User: How does this starting nanobody sit on its target, a helix-turn-helix protein from Bacteroidota?

Target: MTILEIGDVMRKRRESLHLKQEDLSEMSGVGIKTIHLIEKGEGNPSYETLIKLFTILGMELIAKIKTIN

Starting design: EVQLLESGGGEVQPGGSLRLSCAASGFTLSLYPMSWYRQAPGKQREWVSTIYLGGSTYYAESVKGRFTISRDNAKNTLYLQMSSLRAEDTAVYYCAKGGVWSRGGRRLYGADYWGQGTLVTVKP

Structure prediction before any mutation:
Amino acid sequence: MTILEIGDVMRKRRESLHLKQEDLSEMSGVGIKTIHLIEKGEGNPSYETLIKLFTILGMELIAKIKTIN
Amino acid sequence: EVQLLESGGGEVQPGGSLRLSCAASGFTLSLYPMSWYRQAPGKQREWVSTIYLGGSTYYAESVKGRFTISRDNAKNTLYLQMSSLRAEDTAVYYCAKGGVWSRGGRRLYGADYWGQGTLVTVKP
Repeated sequence: MTILEIGDVMRKRRESLHLKQEDLSEMSGVGIKTIHLIEKGEGNPSYETLIKLFTILGMELIAKIKTIN
Repeated sequence: EVQLLESGGGEVQPGGSLRLSCAASGFTLSLYPMSWYRQAPGKQREWVSTIYLGGSTYYAESVKGRFTISRDNAKNTLYLQMSSLRAEDTAVYYCAKGGVWSRGGRRLYGADYWGQGTLVTVKP
């Protein structure tokens, strides 16, 4: 997944939960400017930042081993 | 293993105060939404309050202005300060890990883990 794809999934999930970026910022403790950049596909968020956001959004970060064909 | 242990319940007169505690183990309390719920006899469990990762607090309308949720991250402990208690507040109070609620009390999704509860009785 690219940062653009992560940002898009986050935005869609936030919108489906009827949360404003301000609500997500307040709940996650992540700055609203950071959320805005991530959702535009422009940020370089740390792992800790993503985990805080995903915790509120009901998302998880999974490392998968690629399937070898 | 996630464990939540509530304490501080008891009997109190109307208008009185109690402070509930919830000792958490098996996870870092400050990394998750943490909530209090309550269940009165014969009723469904209802949401009371949530404290979020950044420290913001949300309350059910029935307890706004009377209850205060807080946490001590060093002790990994959640608190509920209850004041101006009423007979309607009589319930078993549960500490819960997870769950997300809007300011208006709309549940986005429920909690993952629950404690055993502590009984609060407000005398008539």

Reply: Every structure and binding outcome here is computed, with nothing measured. Numbering runs sequentially along each chain, without an antibody scheme.

In CDR2, Y52, L53, S56 and Y58 gather around the target's helical E26 and M27. In CDR1, P33 rests on target T55. In CDR3, V100 lies against target M27 and I56, R103 pairs with target E26, R106 and L108 meet target L17 and L19, and Y109 reaches target T55 through G58.

User: What happens with Y to R at position 109?

Reply: Y109 hydrogen-bonds to the target backbone from T55 through G58 and leans on I56, L57 and G58. The swap is predicted to be advantageous, so this mutant becomes the current lead. Arginine keeps the bonds to T55 and I56 and the contact with G58. Its charge may suit the carbonyls at a helix end, though the contacts alone don't explain the gain.

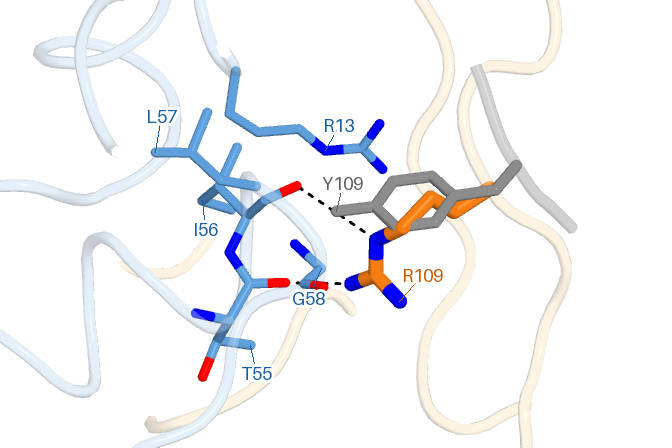
Y to R at position 109, old side chain gray and new orange, with target R13 and T55 through G58 in blue. Throughout, dashed lines are the polar contacts of just the one model drawn; the discussion ignores those that don't recur across predictions.

User: And G to S at position 54, on that lead?

Reply: G54, in CDR2, only grazes target E26 through G29. Serine is predicted to be severely damaging, and the nanobody can no longer be placed with confidence. The loop may need a backbone shape that glycine adopts most easily.

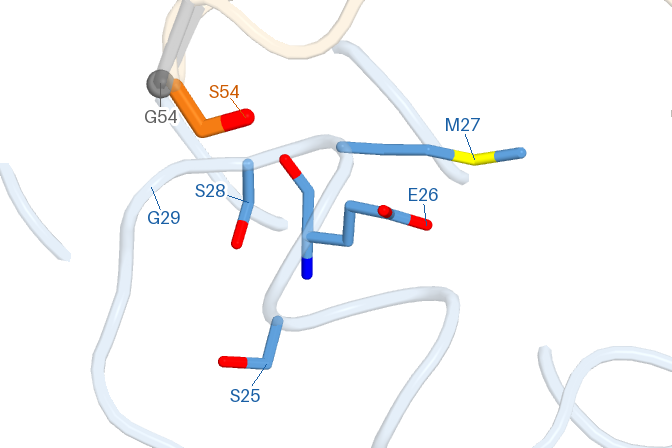
G to S at position 54, overlaid on the earlier pose beside target S25 through G29.

User: What about Y to R at position 58?

Reply: Y58 hydrogen-bonds to target E26 and rests against both E26 and M27. This mutant is predicted to be damaging. Arginine forms a salt bridge with E26, but the ring's packing disappears and binder Y52 loses touch with target I56. The charge pair apparently cannot repay those losses.

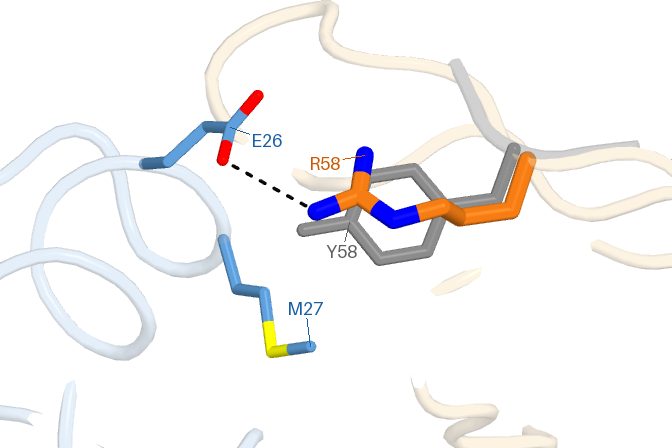
Y to R at position 58, with target E26 and M27.

User: How does S to D at position 56 fare?

Reply: S56 sits against target E26 and hydrogen-bonds to its backbone. Aspartate is predicted to be very damaging, leaving no reliable binding arrangement. It probably gives up serine's hydrogen-bond donor while bringing a negative charge close to the glutamate.

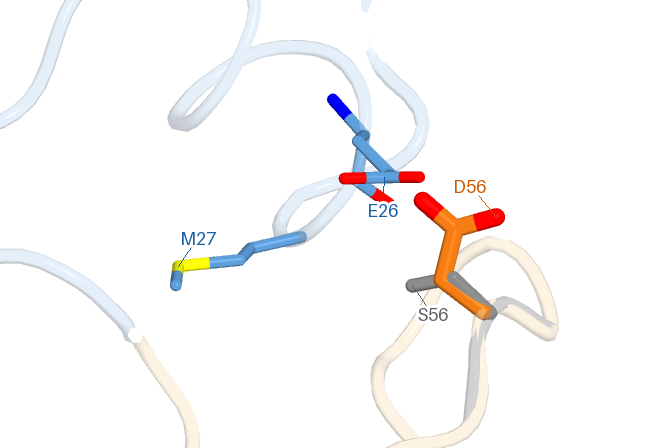
S to D at position 56, overlaid on the earlier pose near target E26 and M27.

User: What does L to S at position 108 do?

Reply: L108 makes a nonpolar contact with target L19. The swap is predicted to be highly damaging, and the complex becomes uncertain. A small, polar serine likely cannot cover that hydrophobic spot.

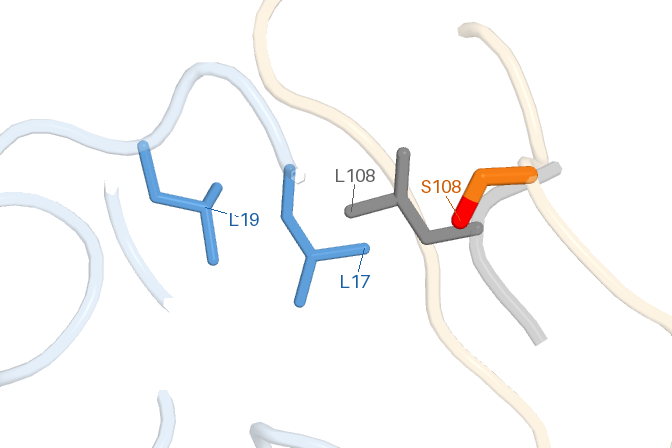
L to S at position 108, with target L17 and L19.

User: And R to I at position 103?

Reply: R103 forms a salt bridge with target E26. Isoleucine here is predicted to be severely damaging. No dependable pose emerges, plausibly because a shorter, uncharged side chain cannot pair with the glutamate.

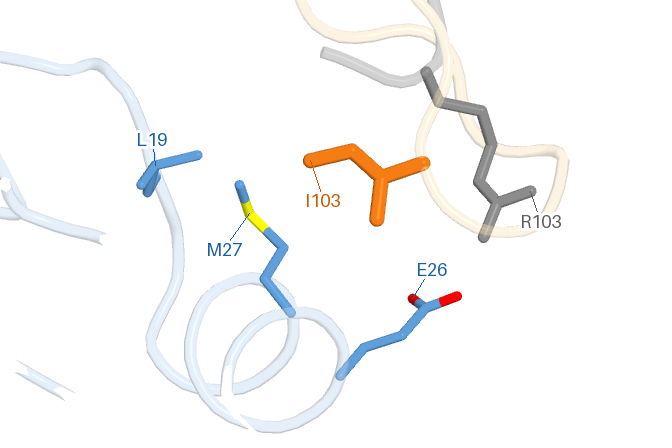
R to I at position 103, with target L19, E26 and M27.

User: What comes of Y to L at position 52?

Reply: Y52 lies across target M27 and I56. The change is predicted to be very damaging, with the nanobody's placement left unresolved. Leucine is hydrophobic too, so nonpolar character alone seems insufficient.

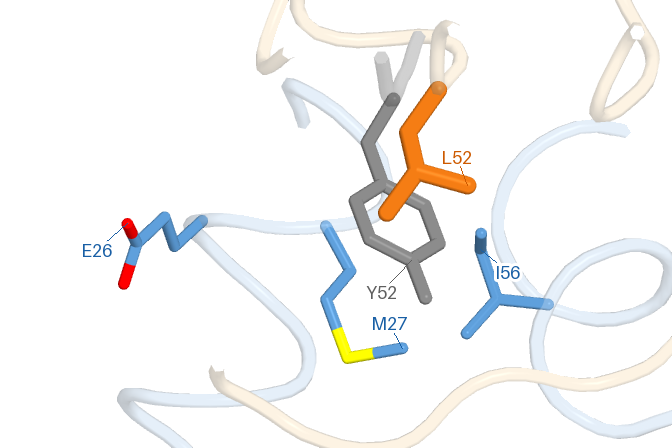
Y to L at position 52, with target E26, M27 and I56.

User: How about G to E at position 54?

Reply: The glycine skims target E26 through G29. Glutamate is predicted to be highly damaging and yields no trustworthy pose. Repulsion from target E26 could contribute, but neutral serine also fails, which points toward limited room or backbone geometry.

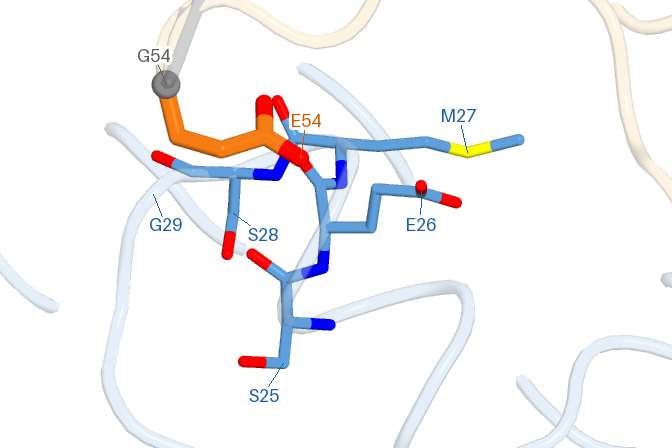
G to E at position 54, overlaid on the earlier pose beside target S25 through G29.

User: And L to A at position 53?

Reply: L53 makes a backbone-to-backbone hydrogen bond with target M27 and nestles against target S28 and K52. Trimming it is predicted to be severely damaging, with no convincing complex. Alanine has the same backbone groups, so the leucine side chain probably helps seat the loop where that bond can form.

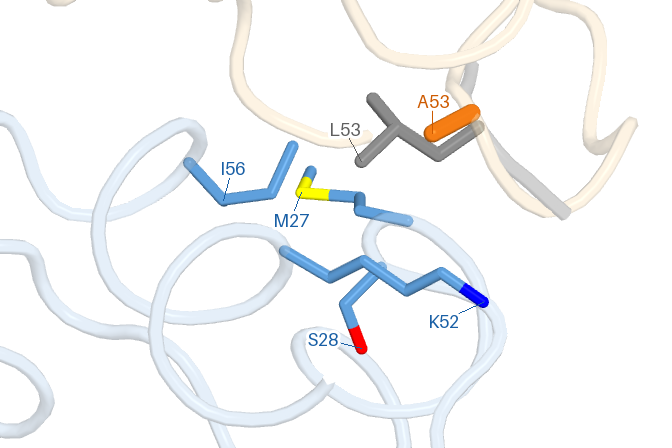
L to A at position 53, overlaid on the earlier pose with target M27, S28, K52 and I56.

User: What follows from R to S at position 109?

Reply: R109 bonds to the backbone of target T55 and I56 and touches G58. Serine is predicted to be damaging. It holds no consistent target contact, presumably being too short, and a bond regained between binder R106 and the target's L17 backbone does not compensate.

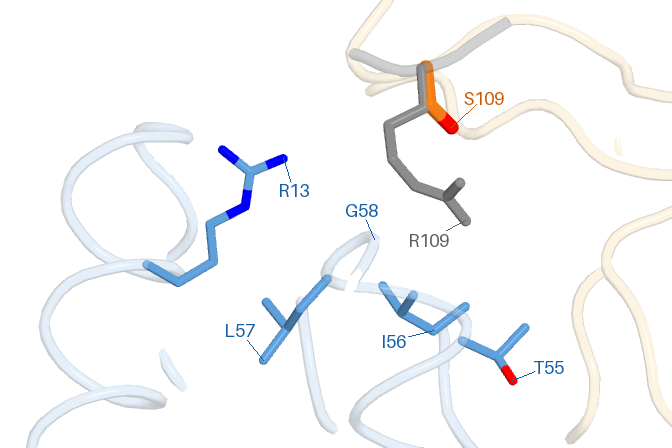
R to S at position 109, with target R13 and T55 through G58.

User: What about R to L at position 106?

Reply: In the current lead, R106 only brushes target L17 and H18. The swap is predicted to be very damaging, and the pose becomes unreliable. Such faint contacts don't explain so large an effect, though arginine's charge or hydrogen-bond donors may matter.

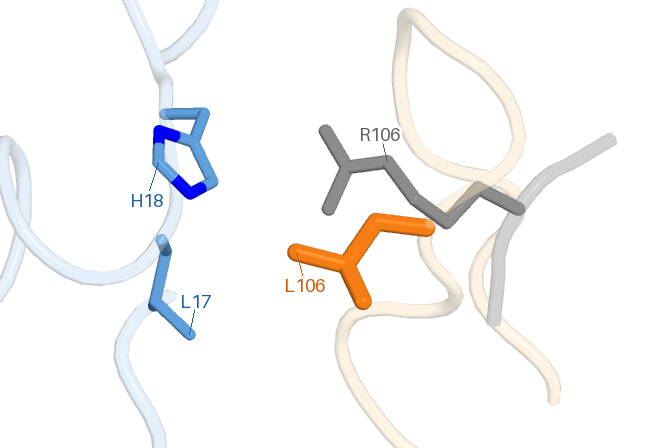
R to L at position 106, with target L17 and H18.

User: How does Y to F at position 52 turn out?

Reply: The tyrosine rests on target M27 and I56. Phenylalanine is predicted to be highly damaging, giving no well-defined complex. Only the hydroxyl is removed, which suggests it matters, although the modelled contacts show no hydrogen bond from it to the target.

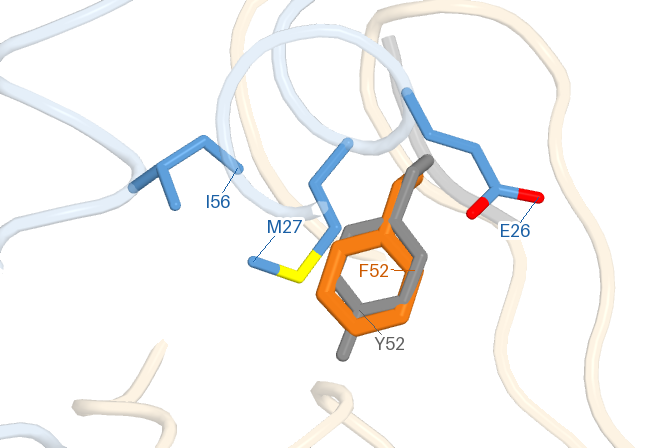
Y to F at position 52, with target E26, M27 and I56.

User: And Y to Q at position 32?

Reply: Y32, in CDR1, leans on target T55 in the current lead. This mutant is predicted to be advantageous and takes over as the lead, carrying Q32 with R109. Glutamine hardly reaches T55, while binder R106 regains its bond to the target's L17 backbone. Removing the bulky ring may let the loops settle more comfortably.

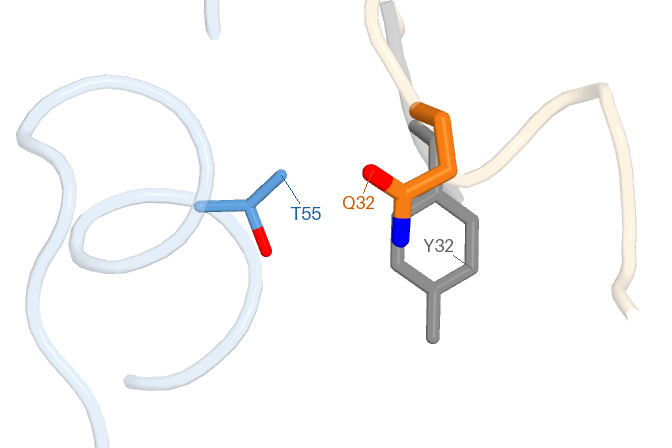
Y to Q at position 32, with target T55.

User: What happens with L to V at position 108?

Reply: The leucine touches target L19. Valine is predicted to be advantageous and joins the current lead. It contacts both target L17 and L19, binder R106 adds a bond to the target's H18 backbone, and binder P33 meets target I56, although binder S56 and Y58 lose their packing against E26. Given serine's result, a compact side chain seems to help provided it stays hydrophobic.

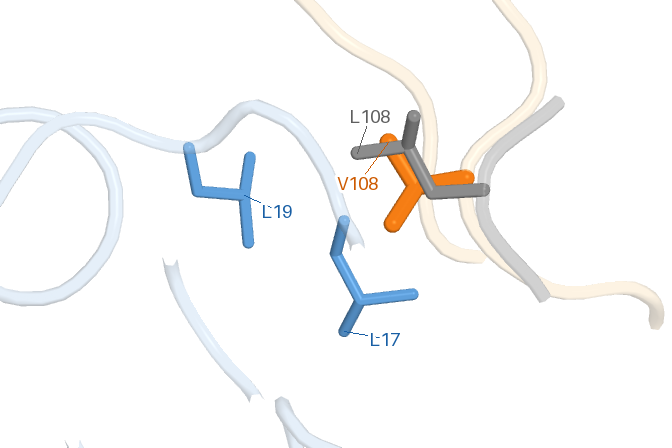
L to V at position 108, with target L17 and L19.

User: How about Y to M at position 52?

Reply: Y52 still spans target M27 and I56. The swap is predicted to be severely damaging, with no credible placement. Taken with leucine and phenylalanine, methionine suggests that this site needs the ring and hydroxyl together.

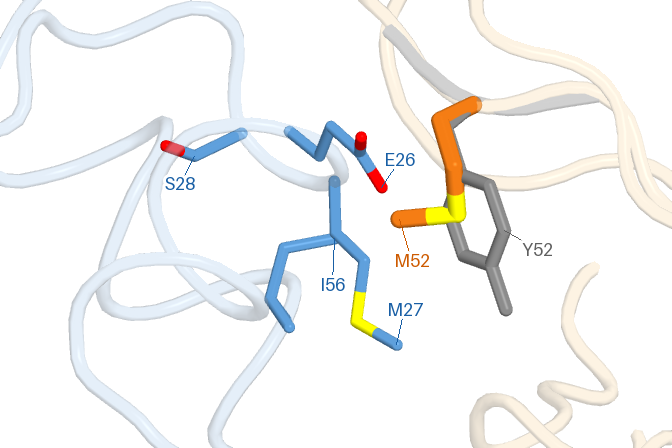
Y to M at position 52, overlaid on the earlier pose with target E26, M27, S28 and I56.

User: What does R to Y at position 106 do?

Reply: R106 now hydrogen-bonds to the backbone of target L17 and H18. Tyrosine is predicted to be very damaging, leaving the binding mode undetermined. Like leucine, it probably cannot stand in for a flexible, charged side chain with several donors.

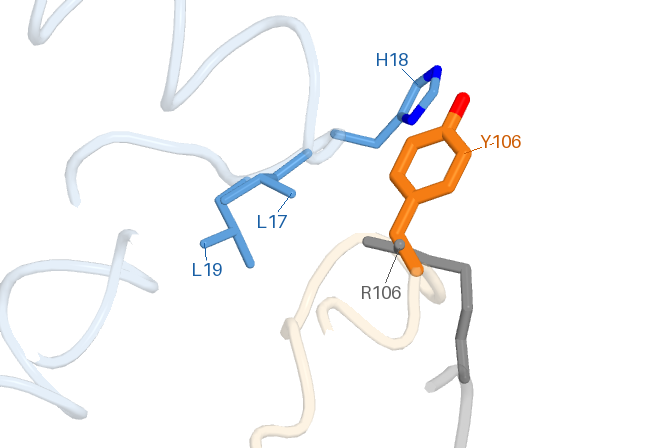
R to Y at position 106, overlaid on the earlier pose with target L17, H18 and L19.

User: And S to R at position 102?

Reply: S102, in CDR3, has only a glancing contact with target M27. This mutant is predicted to be highly damaging. The new arginine bonds to the target's H18 backbone and lies against L19, but binder R106 loses its bonds to L17 and H18. The arginines appear to compete for one site.

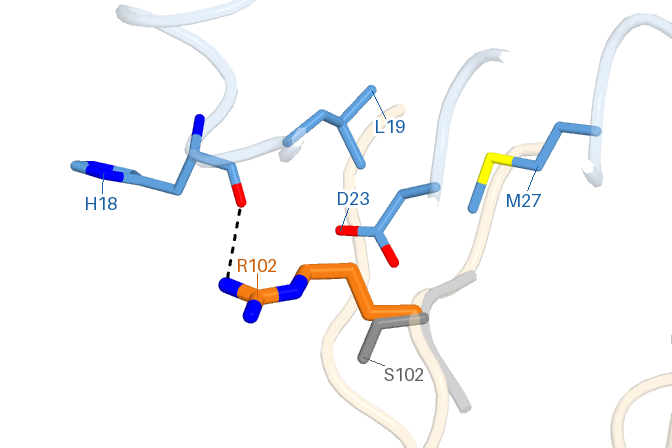
S to R at position 102, with target H18, L19, D23 and M27.

User: What about R to K at position 109?

Reply: R109 bonds to the backbone of target T55 and I56 and rests on L57 and G58. Lysine is predicted to be severely damaging, retaining only the G58 contact. Since the charge is unchanged, arginine's broad, flat array of donors is the likely difference.

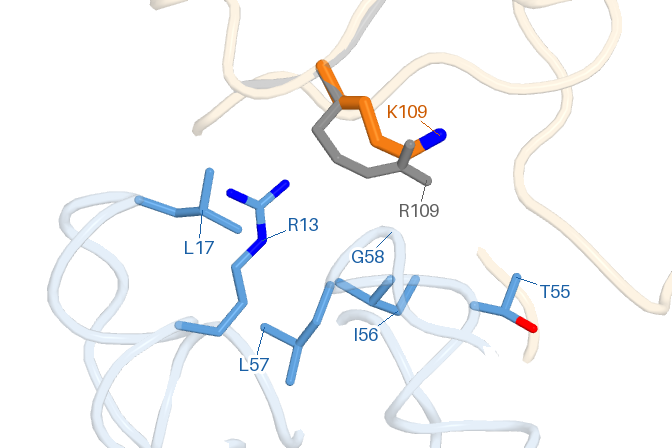
R to K at position 109, with target R13, L17 and T55 through G58.

User: How does Y to R at position 58 fare on the current lead?

Reply: Here Y58 hydrogen-bonds to target E26 and touches M27. Again the swap is predicted to be damaging. Arginine forms a salt bridge with E26 and binder S56 regains packing there, but position 58 loses M27 and binder Y52 loses target I56. The repeated pattern suggests that Y58 also helps position Y52.

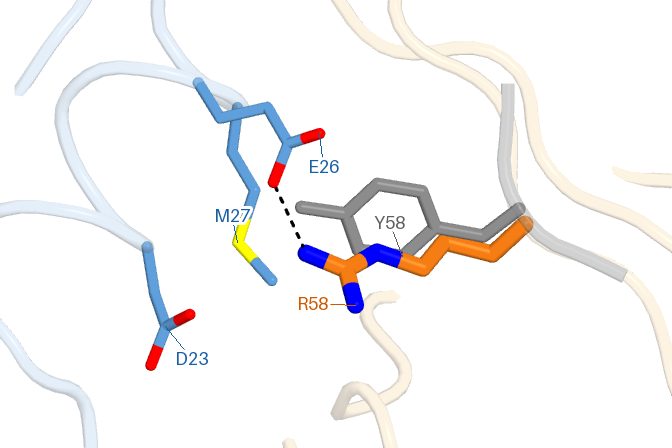
Y to R at position 58, with target D23, E26 and M27.

User: Which design is best overall, and what does this target want from a binder?

Reply: The best carries Y to Q at position 32, L to V at position 108 and Y to R at position 109. Together these swaps are predicted to be strongly advantageous over the start, with a confidently modelled interface.

Final design: EVQLLESGGGEVQPGGSLRLSCAASGFTLSLQPMSWYRQAPGKQREWVSTIYLGGSTYYAESVKGRFTISRDNAKNTLYLQMSSLRAEDTAVYYCAKGGVWSRGGRRVRGADYWGQGTLVTVKP

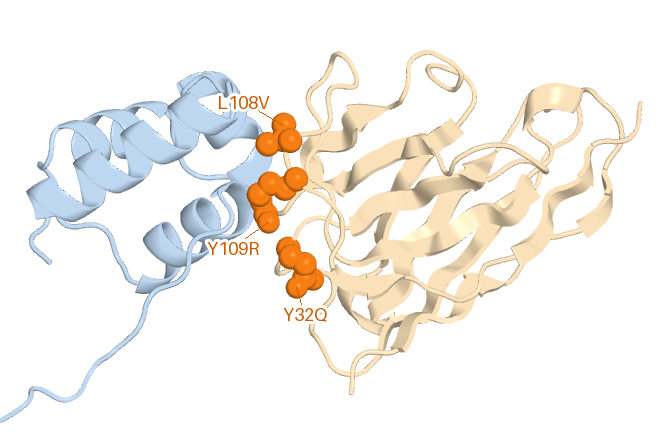
The final complex, target pale blue and binder pale orange, with side chains that differ from the start as orange spheres.

The predictions favor covering the target's nonpolar patches while hydrogen-bonding to the backbone beside them. Around target M27 and I56, that means tyrosines at binder positions 52 and 58 and leucine at 53, with P33 and V100 adding contacts that no swap tests. Target E26 is best met by binder R103's positive charge and the neutral hydroxyls of S56 and Y58.

In CDR3, they favor arginine at 106 for the backbone of target L17 and H18, a compact hydrophobic valine at 108 for target L17 and L19, and arginine at 109 for the helix end at target T55 and I56. In CDR1, glutamine is preferred to tyrosine at 32.

They disfavor a side chain on binder G54, a negative charge at 56, alanine at 53, serine at 108, and extra arginines at 58 or 102, whose new contacts cost existing ones. Even close substitutes, phenylalanine at 52 or lysine at 109, are expected to weaken binding sharply.